The target is a type II toxin-antitoxin system RelE/ParE family toxin from Inhella sp.

Target sequence: MSSAQGGFQVSYTRQAQDDLLRLYDFLLARARHSEDLARAQEVIDQLREHVERRLSQTPHLYRHPLGNPHLRELVVAAPGAGYVALYDITDSRKVTVIAVRHQLEDDYL

Starting nanobody, numbered sequentially along the chain: EVQLVESGGGVVQPGGSLRLSCVASRISVSSIATAWYRQTPGNQRDWLATITRRGSLFYADSVKGRFTVSRDNAKNTVYLQMNSLRPEDTALYYCRDGITGYWGQGTLVTVSS

Structure prediction before any mutation:
């Protein structure tokens, strides 16, 4: 008899929240038009929604970073840019997002 | 657990002013970005303004020059000063932690002649 696996609960570390703040600051600072300012919030919201939707459903599908078999990365496409979320599957029902970066950044902070 | 509470709404005449407050608990306003939104019935919430963690200020064109955001870290409060109010500013006003998604309960502003 199998028990149905529900979705995973997705949470963020303090570092991941700080990364989202940094990314938001970057989008706001580079805005050229007022529409870009409103869009900056939408990008952050869409990034969070995508991460939470994908990681709550299929967190095992995504790749390990080189040299660390316990950590995984999710690539998220957004208008004009891509983002990467580093996460860990901490138990059968929990996923923790540890860091977030812009795809063009060399490493996590 | 984190809680944002708006206050200061009310009824004002066109051309009047109001100051809204957003008081945070269990999180410091100095460690987040705070955004103000408003919503009329049947519509999505419209972004109005953001104060970043570092204190930079950004405004939607519809309110620029009339609305001002400020932050008092000692009172753990973000303010929205609304001047030159118009009937179309009538809405439910919300503050929000723009990163983690915590919303306040909203405070009603009615501008009527």
């Amino acid at each position: 008899m199998s028990s149905a696996q529900g979705g995973f609960q997705v949470s963020y570390t303090r570092q991941a929240q700080d990364d989202l703040l940094r990314l938001y600051d970057f989008l706001l600072a580079r805005a050229r038009h007022s529409e870009d300012l409103a869009r900056a919030q939408e990008v952050i919201d869409q990034l969070r929604e995508h991460v939470e939707r994908r990681l709550s459903q299929t967190p095992h599908l995504y790749r390990h970073p080189l040299g660390n078999p316990h950590l995984r990365e999710l690539v998220v496409a957004a208008p004009g840019a891509g983002y990467v979320a580093l996460y860990d599957i901490t138990d059968s029902r929990k996923v923790t997002v540890i860091a977030v970066r812009h795809q063009l950044e060399d490493d996590y902070l | 657990e984190v809680q944002l509470v708006e206050s200061g709404g009310g009824v004002v005449q066109p051309g009047g002013s109001l100051r809204l407050s957003c008081v945070a608990s269990r999180i410091s306003v100095s460690s987040i970005a705070t955004a103000w939104y408003r919503q009329t019935p049947g519509n999505q919430r419209d972004w109005l303004a953001t104060i970043t963690r570092r204190g930079s200020l950004f405004y939607a064109d519809s309110v620029k020059g009339r609305f001002t955001v400020s932050r008092d870290n000692a009172k753990n409060t973000v303010y929205l000063q609304m001047n030159s109010l118009r009937p179309e500013d009538t809405a439910l006003y919300y503050c929000r932690d723009g990163i983690t998604g915590y919303w306040g309960q909203g405070t009603l502003v009615t501008v009527s002649s």

All structures and binding effects here come from calculation rather than experiment.

Round 1 changes Ile99 to Val in the nanobody's CDR3. The isoleucine packs against the target's Leu20, Leu21 and Tyr24, and its backbone hydrogen-bonds to Arg48. Predicted affinity is about the same, so the starting design remains the parent. Valine keeps these contacts and adds the target's Ile44, suggesting that either beta-branched side chain suits this hydrophobic patch.

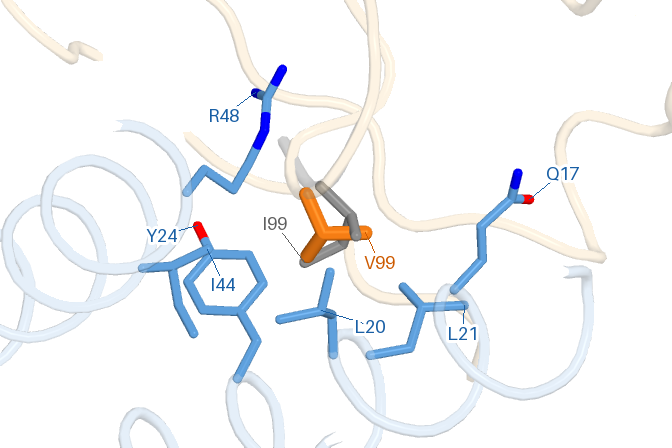
Ile99 to Val near the target's Leu20, Leu21, Tyr24 and Ile44, with the old side chain gray, the new one orange and target residues blue. The close-ups each come from a single predicted structure, whose polar contacts are dashed; the text follows the consensus of the predictions, so the two can differ.

Round 2 changes Gly98 to Arg in CDR3, where the backbone hydrogen-bonds to the target's Gln41. The calculation strongly disfavors the edit, and it is dropped. No reliable bound arrangement emerges, probably because a long, charged side chain cannot fit where glycine lay against the target.

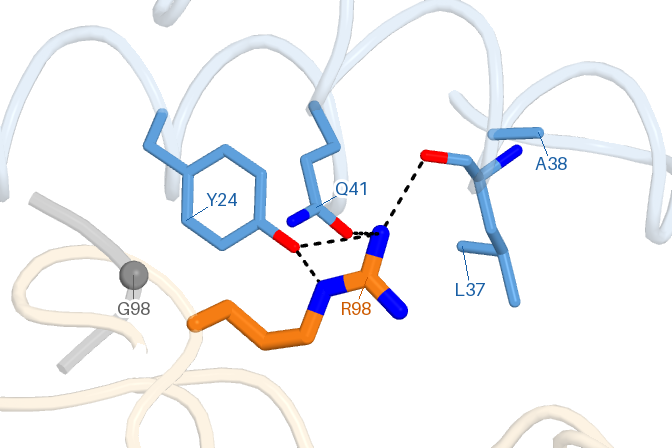
Gly98 to Arg, with the target's Tyr24, Leu37, Ala38 and Gln41.

Round 3 pairs Arg54 to Tyr in CDR2 with Thr100 to Trp in CDR3. Arg54 grazes the target's Asp25, while Thr100 makes a backbone hydrogen bond to its Arg48. Predicted binding hardly moves, and the parent stays. Tyr54 rests on Asp25 and Trp100 on the target's Tyr12, Gln17 and Leu20, but hydrogen bonds from the nanobody's positions 100 and 50 disappear, perhaps cancelling the added packing.

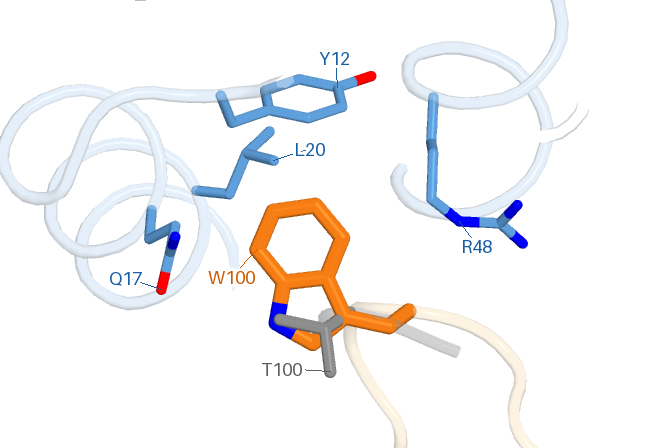
Thr100 to Trp, with the target's Tyr12, Gln17, Leu20 and Arg48.

Round 4 tries Ser31 to Phe in CDR1, at a residue that only brushes the target's Leu21. The edit is predicted to diminish binding and is discarded. The model cannot place this variant with confidence, and the serine's faint contact does little to explain why.

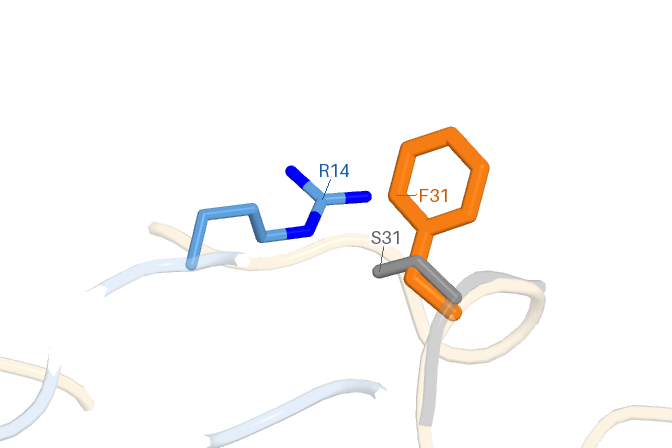
Ser31 to Phe beside the target's Arg14.

Round 5 combines Arg54 to Tyr with Gly98 to Ala. The arginine lightly touches the target's Asp25, and the glycine backbone bonds to its Gln41. Predicted affinity is much higher, and this design becomes the parent. Tyr54 still only skims Asp25, whereas Ala98 keeps the backbone bond and adds packing against the target's Tyr24. A methyl group plausibly fills a small gap there, although neither edit is tested alone.

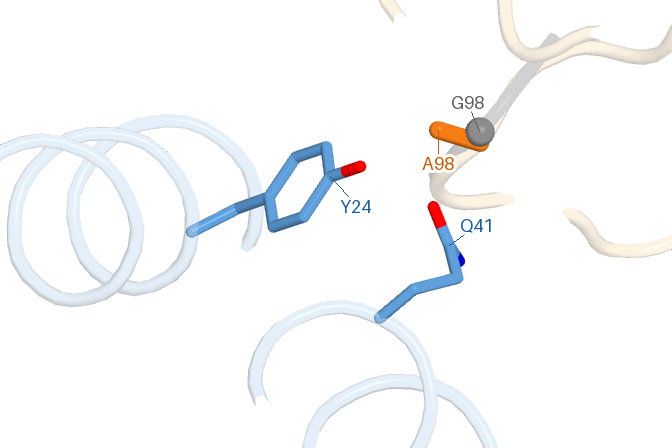
Gly98 to Ala, with the target's Tyr24 and Gln41.

Round 6 changes Thr50 to Val in CDR2. The threonine both packs against and hydrogen-bonds to the target's Tyr24. The edit is predicted to stabilize the complex and is carried forward. Valine, similar in shape but without the hydroxyl, contacts the target's Tyr24 and Leu28, so this spot seems to prefer a nonpolar group. Elsewhere, the nanobody's Asp61 gains a backbone bond to the target's Ser34, and its Arg53 loses a salt bridge to the target's Asp25.

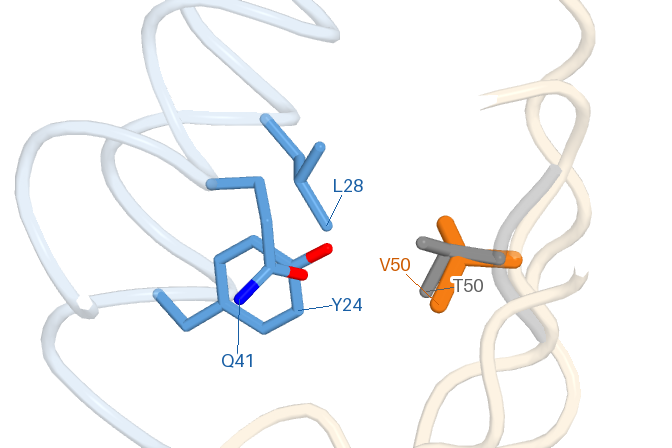
Thr50 to Val, with the target's Tyr24, Leu28 and Gln41.

Round 7 makes two edits, Arg53 to Gln and Ala98 to Arg. Arg53, in CDR2, forms a salt bridge with the target's Asp18 and packs on Leu21, though it lies near the like-charged Arg14. Ala98 touches the target's Tyr24 and Gln41. Predicted affinity is far lower, and both edits are abandoned. The complex has no dependable model. Arginine at 98 was already damaging alone, so the cost of removing the salt bridge is unknown.

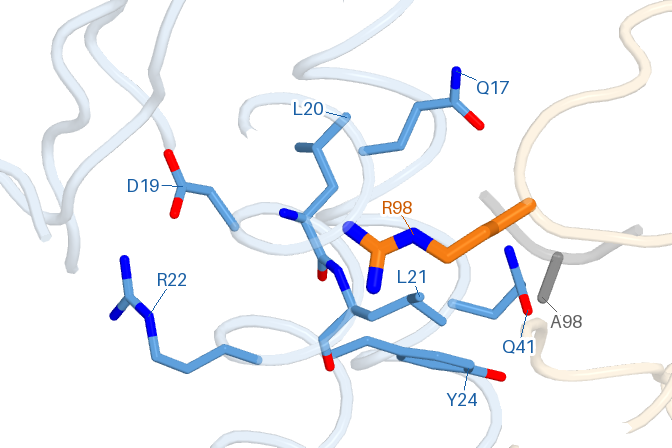
Ala98 to Arg, overlaid on the parent's pose, with the target's Leu20, Leu21, Tyr24 and Gln41.

Round 8 couples Ser28 to Thr, at a CDR1 position with no lasting target contact, with Ala98 to Phe, at the residue lying against the target's Tyr24 and Gln41. The pair is predicted to destabilize the complex greatly and is not kept. Thr28 stays clear of the target. Phe98 reaches the target's Leu20, Leu21, Tyr24 and Ile44 and bonds through its backbone to Arg48, but the bonds from Ala98 to Gln41 and from Thr100 to Arg48 are gone. The ring may be displacing the loop.

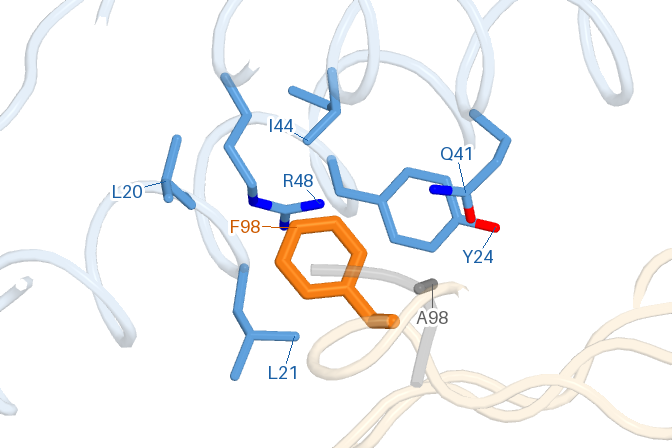
Ala98 to Phe, with the target's Leu20, Leu21, Tyr24, Gln41, Ile44 and Arg48.

Round 9 introduces Ile99 to Trp and Gly101 to Asp in CDR3. Ile99 occupies the target's Leu20, Leu21 and Tyr24 patch, and Gly101 just reaches its Arg48. The calculation heavily disfavors the combination, leaving the parent unchanged. No convincing binding geometry is found. Tryptophan may be too large for the patch, though the aspartate could also contribute.

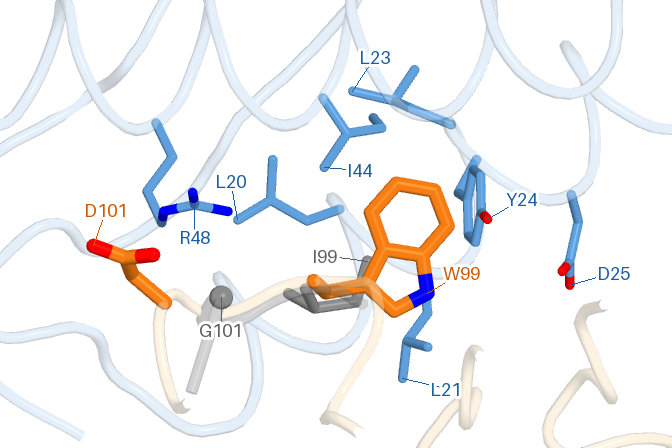
Ile99 to Trp and Gly101 to Asp, overlaid on the parent's pose, with the target's Leu20, Leu21, Tyr24 and Arg48.

Round 10 tests Ile99 to Tyr alone, again replacing the side chain that rests on the target's Leu20, Leu21 and Tyr24. Predicted affinity falls sharply, so isoleucine stays. The variant's placement is uncertain, and the likely reason is that a broad ring with a polar tip fits poorly in a site suited to compact aliphatic groups.

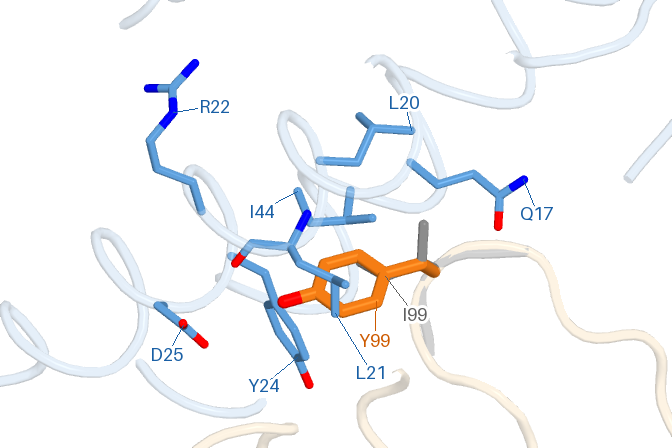
Ile99 to Tyr, overlaid on the parent's pose, with the target's Leu20, Leu21, Tyr24 and Ile44.

Round 11 brings together Phe58 to Lys in CDR2 and Arg96 to Gln in CDR3. Phe58 covers the target's Leu28 and Leu37, and Arg96 forms a salt bridge with its Asp45, close to Arg48. These edits are predicted to diminish binding and are set aside. Lys58 still touches both leucines, while Gln96 makes only glancing contact with the target's Gln41 and Asp45. Either the lost ion pair or the charge beside a hydrophobic surface could be responsible.

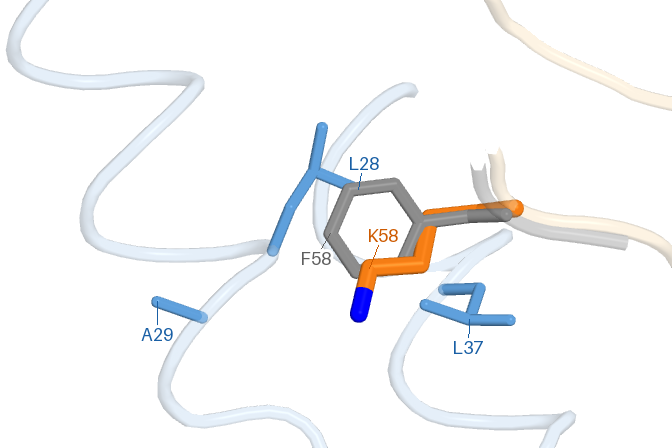
Phe58 to Lys, with the target's Leu28, Ala29 and Leu37.

Round 12 changes Ala98 to Pro and Ile99 to Leu, neighbors that both pack on the target's Tyr24 and bond through their backbones to its Gln41 and Arg48, respectively. Predicted affinity is much lower, and the parent is retained. Pro98 preserves alanine's contacts, but Leu99 no longer reaches Tyr24, and the nanobody's Thr100 loses its bond to Arg48. Proline's rigidity or leucine's different branching may shift the loop.

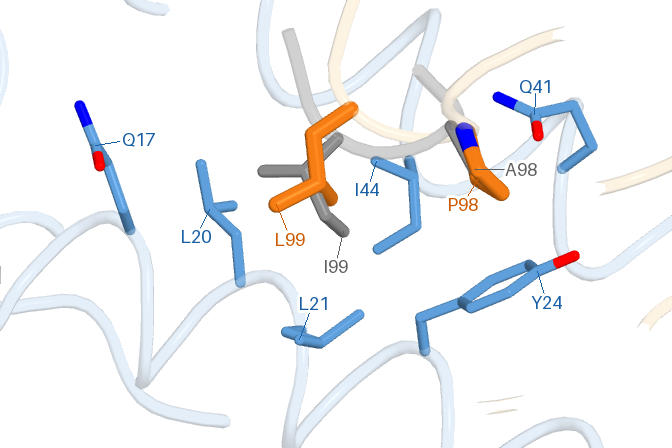
Ala98 to Pro and Ile99 to Leu, with the target's Leu20, Leu21, Tyr24 and Gln41.

Round 13 tries Tyr59 to Asp in CDR2 with Gly101 to Trp. Tyr59 skims the target's Ser34 and Leu37, and Gly101 skims its Arg48. The calculation disfavors the pair, and neither is adopted. Asp59 retains a faint touch on Leu37, and Trp101 packs on the target's Asp45 and Arg48. The nanobody's Arg53 regains its salt bridge to Asp25, but its Asp61 and Thr100 lose their backbone bonds, which may outweigh the gains.

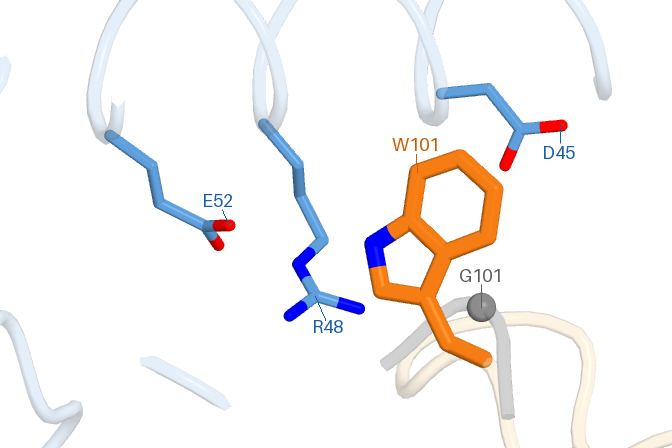
Gly101 to Trp, with the target's Asp45, Arg48 and Glu52.

Round 14 changes Arg96 to Lys, at the residue that pairs with the target's Asp45 and sits near its Arg48. Predicted affinity is essentially unchanged, and the parent keeps arginine. Lysine maintains the salt bridge without the close approach to Arg48, so either positive side chain appears adequate.

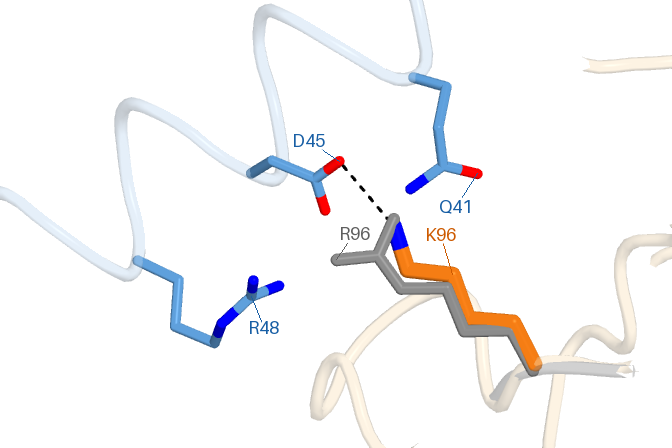
Arg96 to Lys, with the target's Gln41, Asp45 and Arg48.

Round 15 combines Tyr54 to Ser with Ile99 to Val. The tyrosine grazes the target's Asp25, and the isoleucine lies on its Leu20, Leu21 and Tyr24. The calculation shows no clear preference, so the parent stands. Ser54 makes no consistent contact, while Val99 keeps both leucines and the backbone bond to the target's Arg48. Since valine was also neutral alone, Tyr54 probably contributes little in this parent, which points toward Ala98 as the useful edit of round 5.

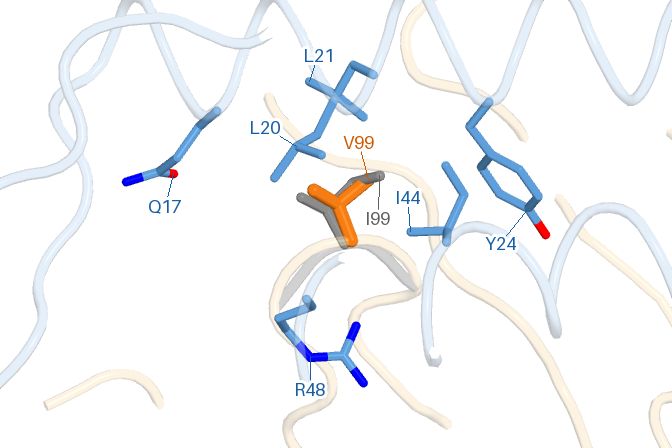
Ile99 to Val, with the target's Leu20, Leu21, Tyr24 and Arg48.

Round 16 makes the edits Ile27 to Phe and Ile99 to Phe. Ile27, in CDR1, brushes the target's Arg14, while Ile99 fills the patch around its Leu20, Leu21 and Tyr24. Together they are predicted to destabilize the complex severely, and they are dropped. Phe27 has no stable contact. Phe99 trades Tyr24 for the target's Ile44, and the nanobody's Thr100 loses its bond to Arg48, consistent with an aromatic ring pushing the loop out of position.

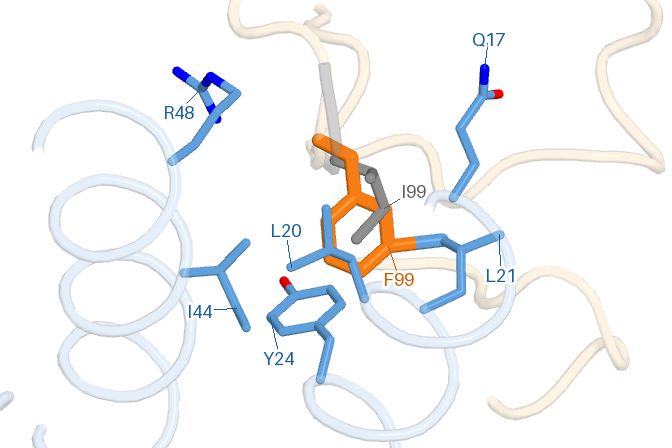
Ile99 to Phe, with the target's Leu20, Leu21, Tyr24, Ile44 and Arg48.

Round 17 pairs Ser31 to Thr with Ile99 to Lys. In this parent, Ser31 makes a backbone hydrogen bond to the target's Arg14, and Ile99 holds its usual hydrophobic contacts. Predicted affinity drops steeply, and the parent carries on. The model settles on no trustworthy complex. Burying a charge among leucines is a plausible cause, though the threonine's share is unknown.

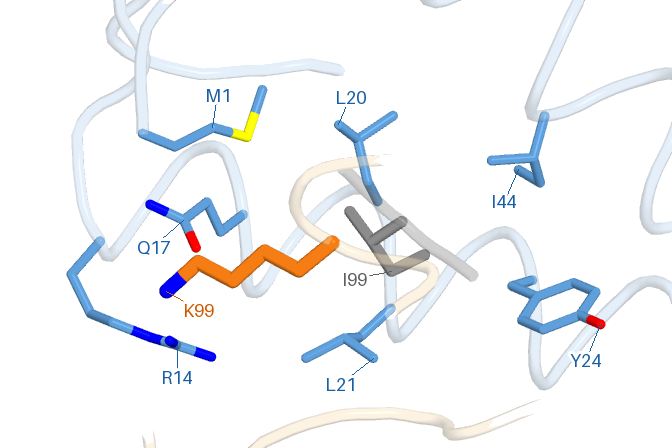
Ile99 to Lys, overlaid on the parent's pose, with the target's Leu20, Leu21, Tyr24 and Ile44.

Round 18 changes Phe58 to Val and Ala98 to Val. Phe58 spans the target's Leu28 and Leu37, and Ala98 meets its Tyr24 and Gln41. The edits are predicted to diminish binding and are not retained. Val58 reaches only Leu37. Val98 adds packing on Gln41, but the nanobody's Ala33, Trp47 and Val50 each lose a contact. One valine may be too small for its site and the other too large.

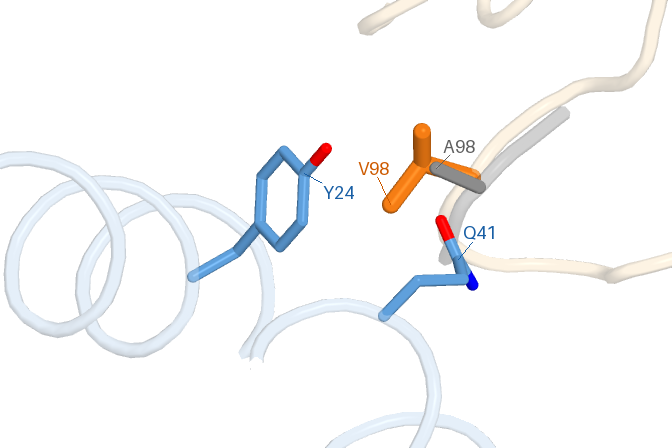
Ala98 to Val, with the target's Tyr24 and Gln41.

Round 19 combines Ile32 to Pro in CDR1 with Ser56 to Asn in CDR2. Ile32 scarcely meets the target's Leu21, and Ser56 has no regular partner. The pair is predicted to boost binding and becomes the new parent. Pro32 packs on Leu21, and Asn56 hydrogen-bonds to the target's Asp25. The nanobody's Thr52 and Tyr54 also settle onto Leu21, and its Phe58 reaches the target's Ala29. The two loops seem to fit more closely, but the credit cannot be divided between the edits.

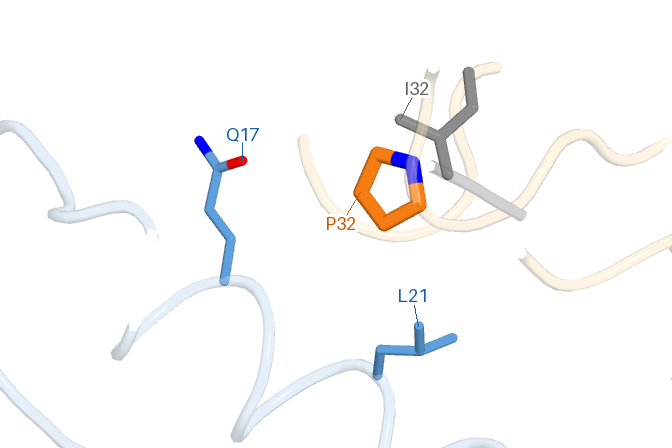
Ile32 to Pro, with the target's Gln17 and Leu21.

This design is the best overall, with a confidently modelled interface and much higher predicted affinity than the start. It carries Ile32 to Pro, Thr50 to Val, Arg54 to Tyr, Ser56 to Asn and Gly98 to Ala.

Final sequence: EVQLVESGGGVVQPGGSLRLSCVASRISVSSPATAWYRQTPGNQRDWLAVITRYGNLFYADSVKGRFTVSRDNAKNTVYLQMNSLRPEDTALYYCRDAITGYWGQGTLVTVSS

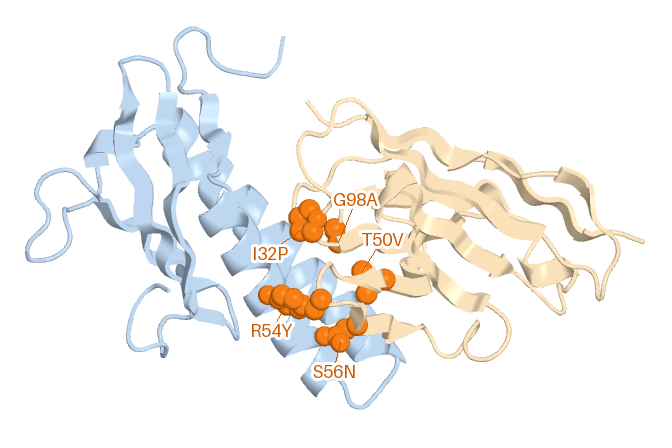
The whole final complex, with the target pale blue, the nanobody pale orange and the side chains that differ from the start as orange spheres.

The predictions favor a binder that fits snugly over the target's helical face at Leu20, Leu21, Tyr24, Leu28 and Leu37. In the nanobody, that means alanine at 98 and a beta-branched isoleucine or valine at 99, with the backbone of positions 98 to 100 bonded to the target's Gln41 and Arg48. Nonpolar valine is preferred over threonine at 50, and Trp47 and Phe58 provide aromatic cover around the target's Leu37. Pro32 and Asn56 are favored as a pair, meeting the target's Leu21 and Asp25.

Around this core, the modelled interface uses a positive side chain at the nanobody's position 96, opposite the target's Asp45, and keeps the nanobody's Arg53 opposite the target's Asp18. The calculations argue against bulky or charged residues at 98 and 99, against phenylalanine at 31, and against added packing that comes at the expense of CDR3's backbone hydrogen bonds.